Biochemist: Which surface does the binder cover on this target, the antitoxin component of a Pseudomonadota toxin-antitoxin system?

Target sequence: MPQPPTPHERLRFLADLAQKEARHLALTDARLFAQPFTEARARSLAQDIDLAERADAFVARFGRLQDTLGDKLIPRHLEALGEKTGAAIDNLDKAERLGWVPSTEDWMAMRKLRNQMIHEYIDDPNILANALQSGHEYVATLVQVTNNILKDLEARGWRG

Starting minibinder: SEMEEFKAIVKKIMEAYENGELDEEVANKLLFRLLLIVQKLRRKDPDSPEYKKAKRLLRRAEDAVKKGDYDALEAVYDEAS

Modelled complex:
């Protein structure tokens, strides 16, 4: 039977996962938003299966990276530092003080955007286009958070 | 203007509340429209007083809806003027 991973082995796995997810999100983001996501593009989703699949992939990858960072990597990194973890907002506040997350407020805005897009509450093409465009504008922030955490892990010798 | 649109949506939230029509789905849709206005202001200038005000007002509107606090909603509406 293989031994269970040590805390630092788990942290390294999550860091590698987050880095891979950030690369996939960045690629999907670049392809989907080569043109601005206008209301006209949102209206076309019912008939343009390839565009709809790219938009779905963007939303899924955006949410997946944010969940990996917020629910897994950040809490595990905090625990490795000897910090108590708790509610997501408290973990994010600590991550902000540590320089990993630039703004807890921006993080919460990203989460609200993701929740609406995942739950398909948006029937209005203008609202959908604005939501996707707003999500696109946060991709650099998610990549920055990922890179900040990876740099901190590397500086501590916890990535390898 | 973005703040005029913000104020109009807050009024819709207040009207839905008064009519007993502010369920979770309606509230989420209207609050999300406020978020998108805040994001437009951020896109224009993330350092502007308008953006900072809209951010603060959105947070207060969200809290007021969660608590069912009509007086707090009315205060947000008045300040958005």
């Amino acid at each position: 039977m293989p031994q269970p991973p040590t805390p630092h082995e788990r942290l390294r796995f999550l860091a590698d996962l987050a880095q891979k997810e950030a690369r996939h999100l960045a690629l999907t983001d670049a392809r989907l938003f080569a043109q601005p996501f206008t209301e006209a593009r949102a209206r076309s989703l019912a008939q343009d299966i390839d565009l709809a699949e790219r938009a779905d992939a963007f939303v899924a990858r955006f949410g997946r990276l944010q969940d990996t960072l917020g629910d897994k990597l950040i809490p595990r990194h905090l625990e490795a530092l000897g910090e108590k973890t708790g509610a997501a907002i408290d973990n994010l506040d600590k991550a902000e003080r540590l320089g990993w997350v630039p703004s807890t407020e921006d993080w919460m805005a990203m989460r609200k955007l993701r929740n609406q897009m995942i739950h398909e509450y948006i029937d209005d093409p203008n609202i959908l286009a604005n939501a996707l465009q707003s999500g696109h504008e946060y991709v650099a922030t998610l990549v920055q958070v990922t890179n900040n955490i990876l740099k901190d892990l590397e500086a501590r010798g916890w990535r390898g | 203007s973005e703040m005029e649109e913000f104020k109009a949506i807050v009024k819709k939230i207040m009207e839905a509340y008064e009519n007993g029509e502010l369920d979770e789905e309606v509230a989420n849709k209207l609050l999300f429209r406020l978020l998108l206005i805040v994001q437009k202001l951020r896109r224009k200038d993330p350092d502007s007083p308008e953006y900072k005000k809209a951010k603060r007002l959105l947070r207060r509107a969200e809290d007021a809806v969660k608590k069912g606090d009509y007086d707090a909603l009315e205060a947000v509406y008045d300040e958005a003027s």

Structural biologist: A mostly helical patch, with hydrophobic L113 and I127 among polar and charged residues such as E105, D106, K112 and E137. The binder's second and third helices lie against it. Every structure and outcome here is computed rather than measured. Each trial mutates the template, the best design so far.

Biochemist: Trial 1 combines F32V, Q39M, K55L and R59M. Binder F32 touches target L113, Q116, I127 and A131, Q39 hydrogen-bonds to Y138, K55 pairs with E105, and R59 has no steady partner. What happens?

Structural biologist: Computed binding goes up, making this the template. The binder shifts: V32 meets target Q116 and I127, M39 reaches M110, L113 and S134, L55 covers E105 and A109, and M59 touches E105. Better nonpolar packing may outweigh the lost polar bonds, but no single mutation can take credit.

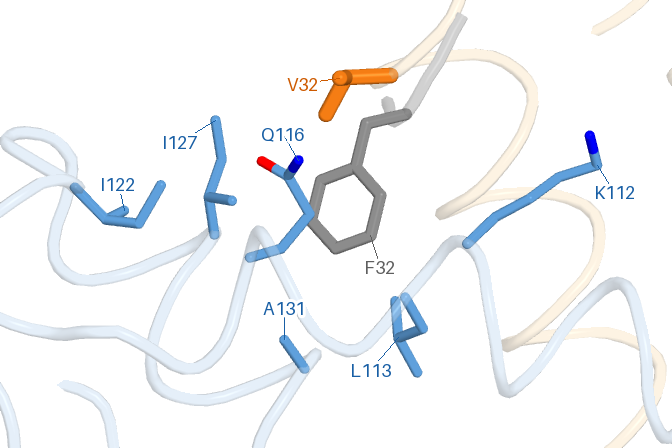
F32V, with the old side chain gray, the new one orange, and target residues including L113, Q116 and I127 blue. The close-ups each come from a single predicted structure, whose polar contacts are dashed; the description keeps to bonds found in a majority of the models.

Biochemist: Trial 2 makes R42Y, R43Y, Y51L and E62W. Binder R42, R43 and E62 form salt bridges with target D106, E137 and K112, respectively, while Y51 hydrogen-bonds to D106.

Structural biologist: Predicted affinity falls sharply, and the binder cannot be placed reliably. Losing those polar partnerships together is a plausible cause.

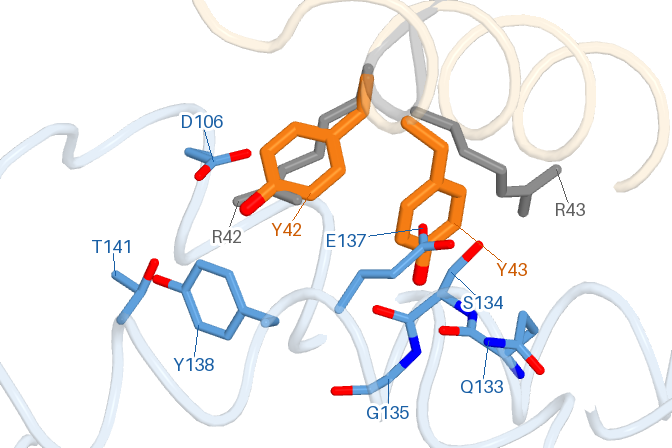
R42Y and R43Y, laid onto the template's pose, near target D106, E137 and Y138.

Biochemist: What about L55F in trial 3? That third-helix leucine rests on target E105 and A109.

Structural biologist: It is computed to be unfavorable. The ring also reaches target M108, while binder M59 moves from E105 to K112. The extra bulk may disturb neighboring packing.

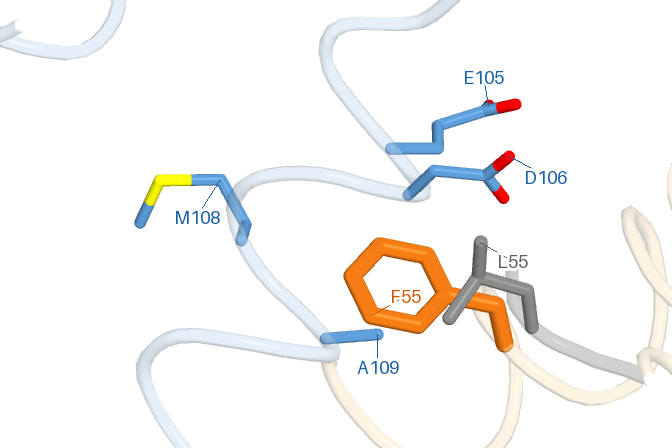
L55F beside target E105, M108 and A109.

Biochemist: Trial 4 is L36H, in the second helix, where leucine touches target I127.

Structural biologist: Predicted affinity rises, and the template takes H36. Histidine keeps the I127 contact and hydrogen-bonds to target N130, so it probably suits this boundary between nonpolar and polar surface. Binder N28 also gains contact with target Y121.

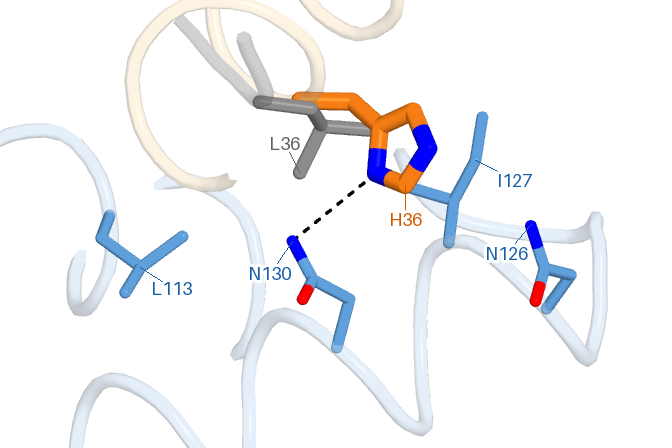
L36H with target I127 and N130.

Biochemist: And exchanging that histidine, with its I127 contact and N130 bond, through H36F in trial 5?

Structural biologist: Computed binding goes down steeply. Phenylalanine touches target L113, I127, N130 and A131, but cannot make the hydrogen bond, and other contacts disappear, including binder L35 with target K112. Leucine also lacks that bond, so the ring's bulk may add to the cost.

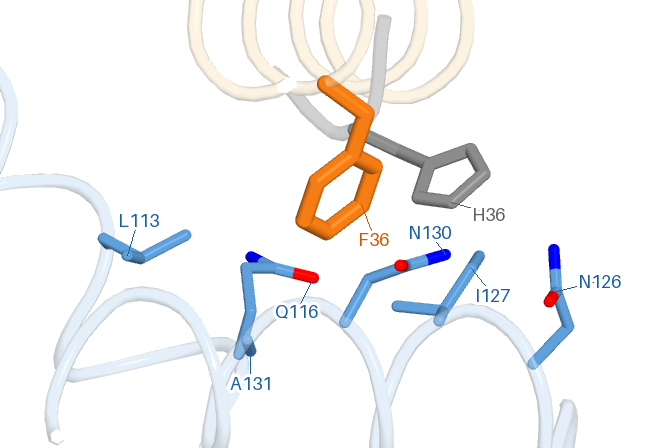
H36F among target L113, I127, N130 and A131.

Biochemist: Trial 6 tests N28V. This second-helix asparagine lies against the target's loop residue Y121.

Structural biologist: The mutation is predicted to boost binding and joins the template. The partner remains Y121, but valine presumably offers the aromatic ring a better nonpolar surface.

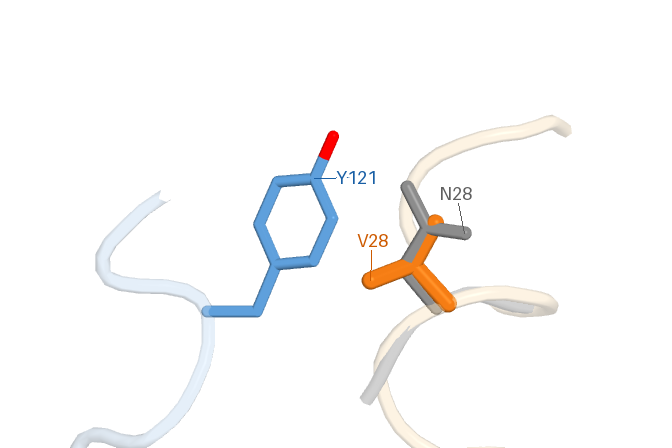
N28V next to target Y121.

Biochemist: Binder L35, also in the second helix, sits against target K112, L113 and Q116. How does L35K fare in trial 7?

Structural biologist: It is computed to be strongly unfavorable, with no dependable pose. Lysine would put a charge against hydrophobic L113 and near positive K112, both likely penalties.

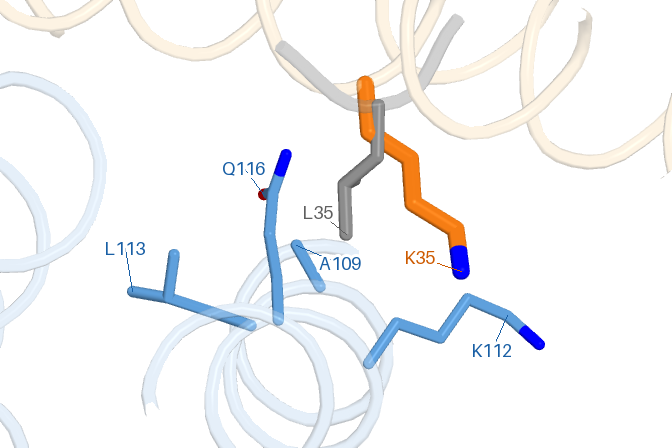
L35K near target K112, L113 and Q116.

Biochemist: Trial 8 is K40R, at a second-helix lysine that only grazes target N130.

Structural biologist: Predicted affinity falls a long way. Arginine finds no steady partner, and binder M39 loses target S134. Those small changes don't explain so large an effect.

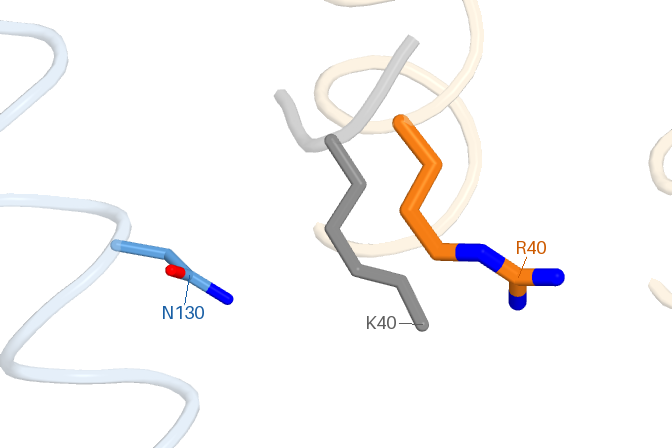
K40R near target N130.

Biochemist: Trial 9 brings M39P, R42Q, Y51F and E62I. Binder M39 contacts target A109, M110, L113 and S134, R42 and Y51 engage D106, and E62 pairs with K112.

Structural biologist: Together they are predicted to diminish binding severely, leaving the placement uncertain. Proline may distort the second helix, while the others remove charges or a hydrogen-bonding hydroxyl. Their effects can't be separated.

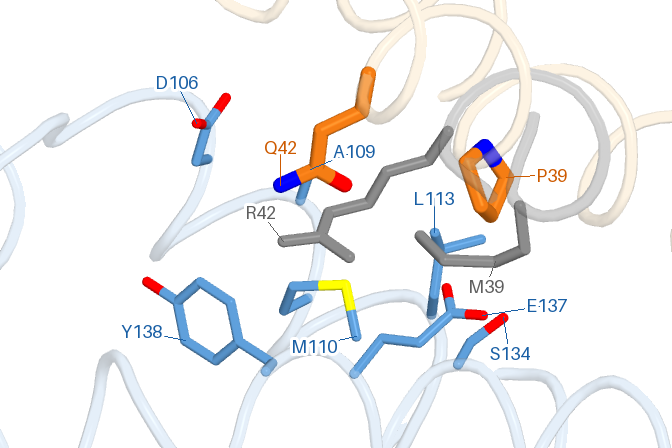
M39P and R42Q with target D106, M110, L113 and S134.

Biochemist: Trial 10 pairs K12Q with K40I. Binder K12, in the first helix, has no lasting target contact, and K40 brushes N130.

Structural biologist: Computed binding goes up, and both enter the template. Q12 still has no steady partner, and I40 only skims N130, so contacts don't explain the gain. Reduced positive charge might matter, but neither mutation is tested alone.

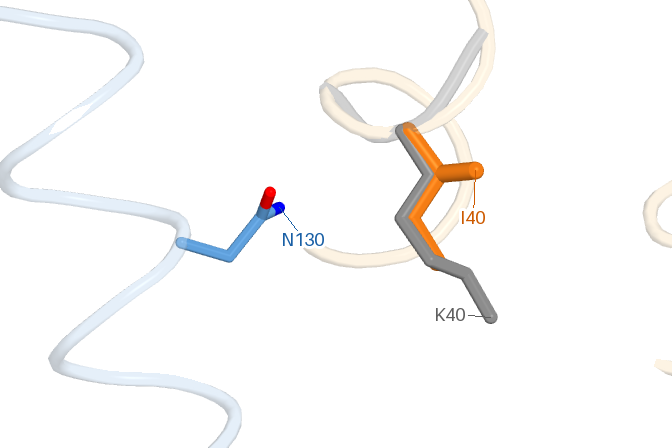
K40I beside target N130.

Biochemist: In the third helix, Y51 hydrogen-bonds to target D106. What does Y51K do in trial 11?

Structural biologist: Predicted affinity falls, even though lysine forms a salt bridge with D106. An exposed, flexible ion pair may be worth less than a hydroxyl held by a rigid ring.

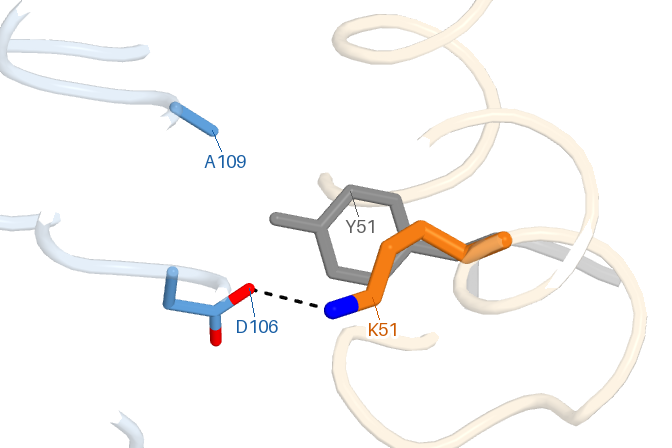
Y51K with target D106 and A109.

Biochemist: Trial 12 replaces the same D106-bonded tyrosine through Y51D.

Structural biologist: Computed binding goes down much further, and no trustworthy pose emerges. Aspartate is shorter and probably repels D106.

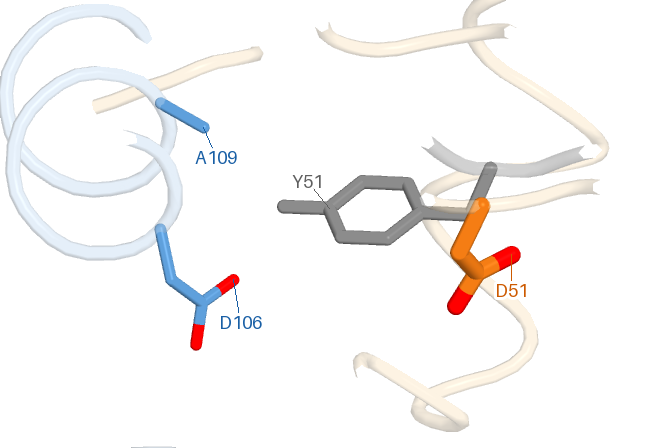
Y51D, laid onto the template's pose, near target D106 and A109.

Biochemist: Trial 13 is L31T, where a second-helix leucine makes only glancing contact with target Q116.

Structural biologist: Predicted affinity is essentially unchanged, so the template keeps leucine. Threonine's contact is just as marginal, suggesting this position contributes little.

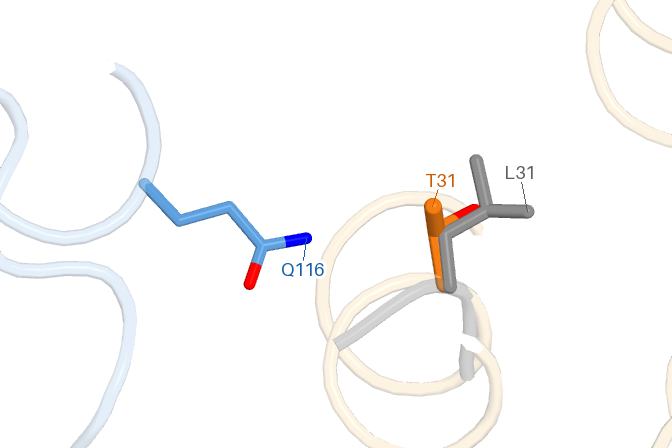
L31T near target Q116.

Biochemist: What about L35F in trial 14, at the leucine against target K112, L113 and Q116?

Structural biologist: It is predicted to diminish binding. Phenylalanine keeps those partners and adds A109, and new hydrogen bonds appear elsewhere. However, binder V28 and V32 lose target Y121, and M39 loses A109. The larger ring seems to unsettle the surrounding fit.

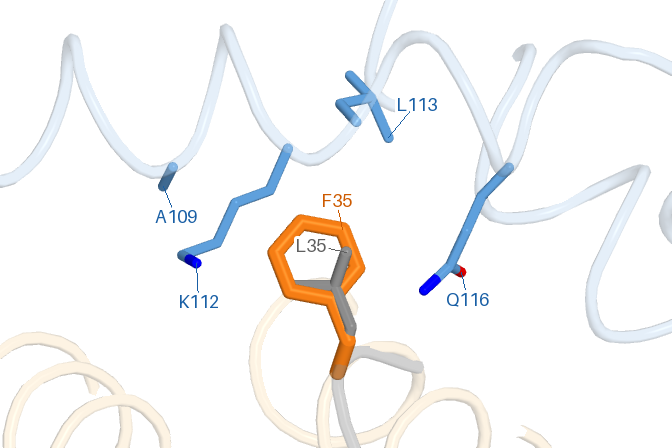
L35F against target A109, K112, L113 and Q116.

Biochemist: Trial 15 combines H36L, M39Q, I40H and L55N. Binder H36 bonds to target N130, M39 lies against M110 and L113, I40 skims N130, and L55 covers E105 and A109.

Structural biologist: The set is computed to be highly unfavorable, without a reliable pose. It removes histidine's hydrogen bond and makes nonpolar positions polar, and either could contribute.

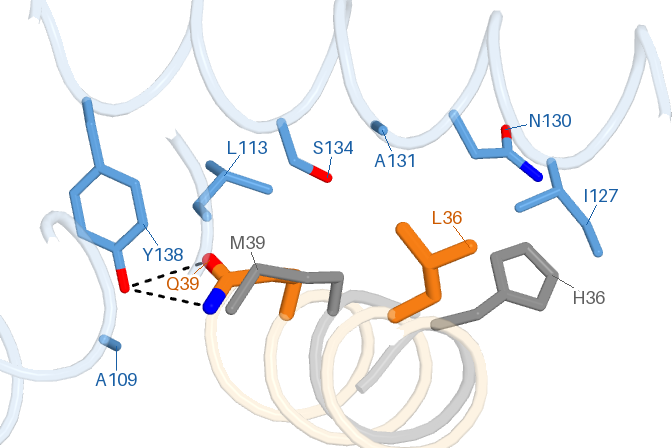
M39Q and H36L with target L113, I127, N130 and S134.

Biochemist: Which design comes out best overall?

Structural biologist: The one from trial 10, carrying K12Q, N28V, F32V, L36H, Q39M, K40I, K55L and R59M. Its predicted affinity is far above the starting design's, and its interface is confidently modelled.

Final sequence: SEMEEFKAIVKQIMEAYENGELDEEVAVKLLVRLLHIVMILRRKDPDSPEYKKALRLLMRAEDAVKKGDYDALEAVYDEAS

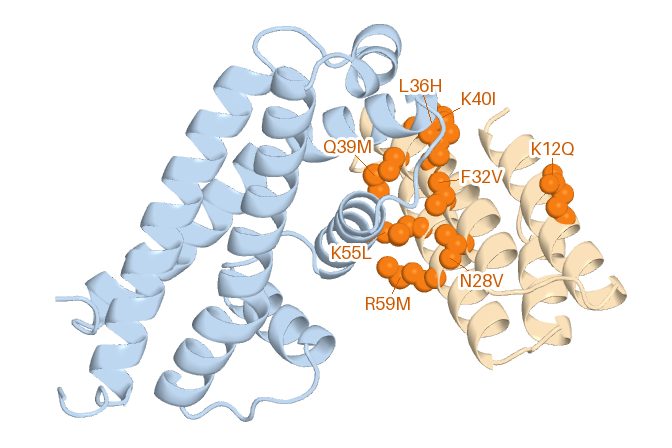
The final complex, with the target pale blue, the binder pale orange, and side chains that differ from the start as orange spheres.

Biochemist: So what does this target want from a binder?

Structural biologist: The predictions favor modestly sized nonpolar side chains along the second helix: V28 against target Y121, V32 against Q116, Y121, I122 and I127, L35 against K112, L113 and Q116, and M39 against A109, M110, L113 and S134. On the third helix, L55 covers target E105 and A109, and M59 meets K112. Support for positions 32, 39 and 59 comes only from combined mutations.

They also favor matched polar partners, with binder H36 bonding to target N130 and Y51 to D106. Salt bridges join binder R42 to target D106, R43 to E137, R56 to E105 and E62 to K112, though none is tested alone.

They disfavor phenylalanine at binder positions 35, 36 and 55, lysine at 35, arginine at 40, and lysine or especially aspartate at 51. Here, an extra contact appears to help only when the surrounding fit survives.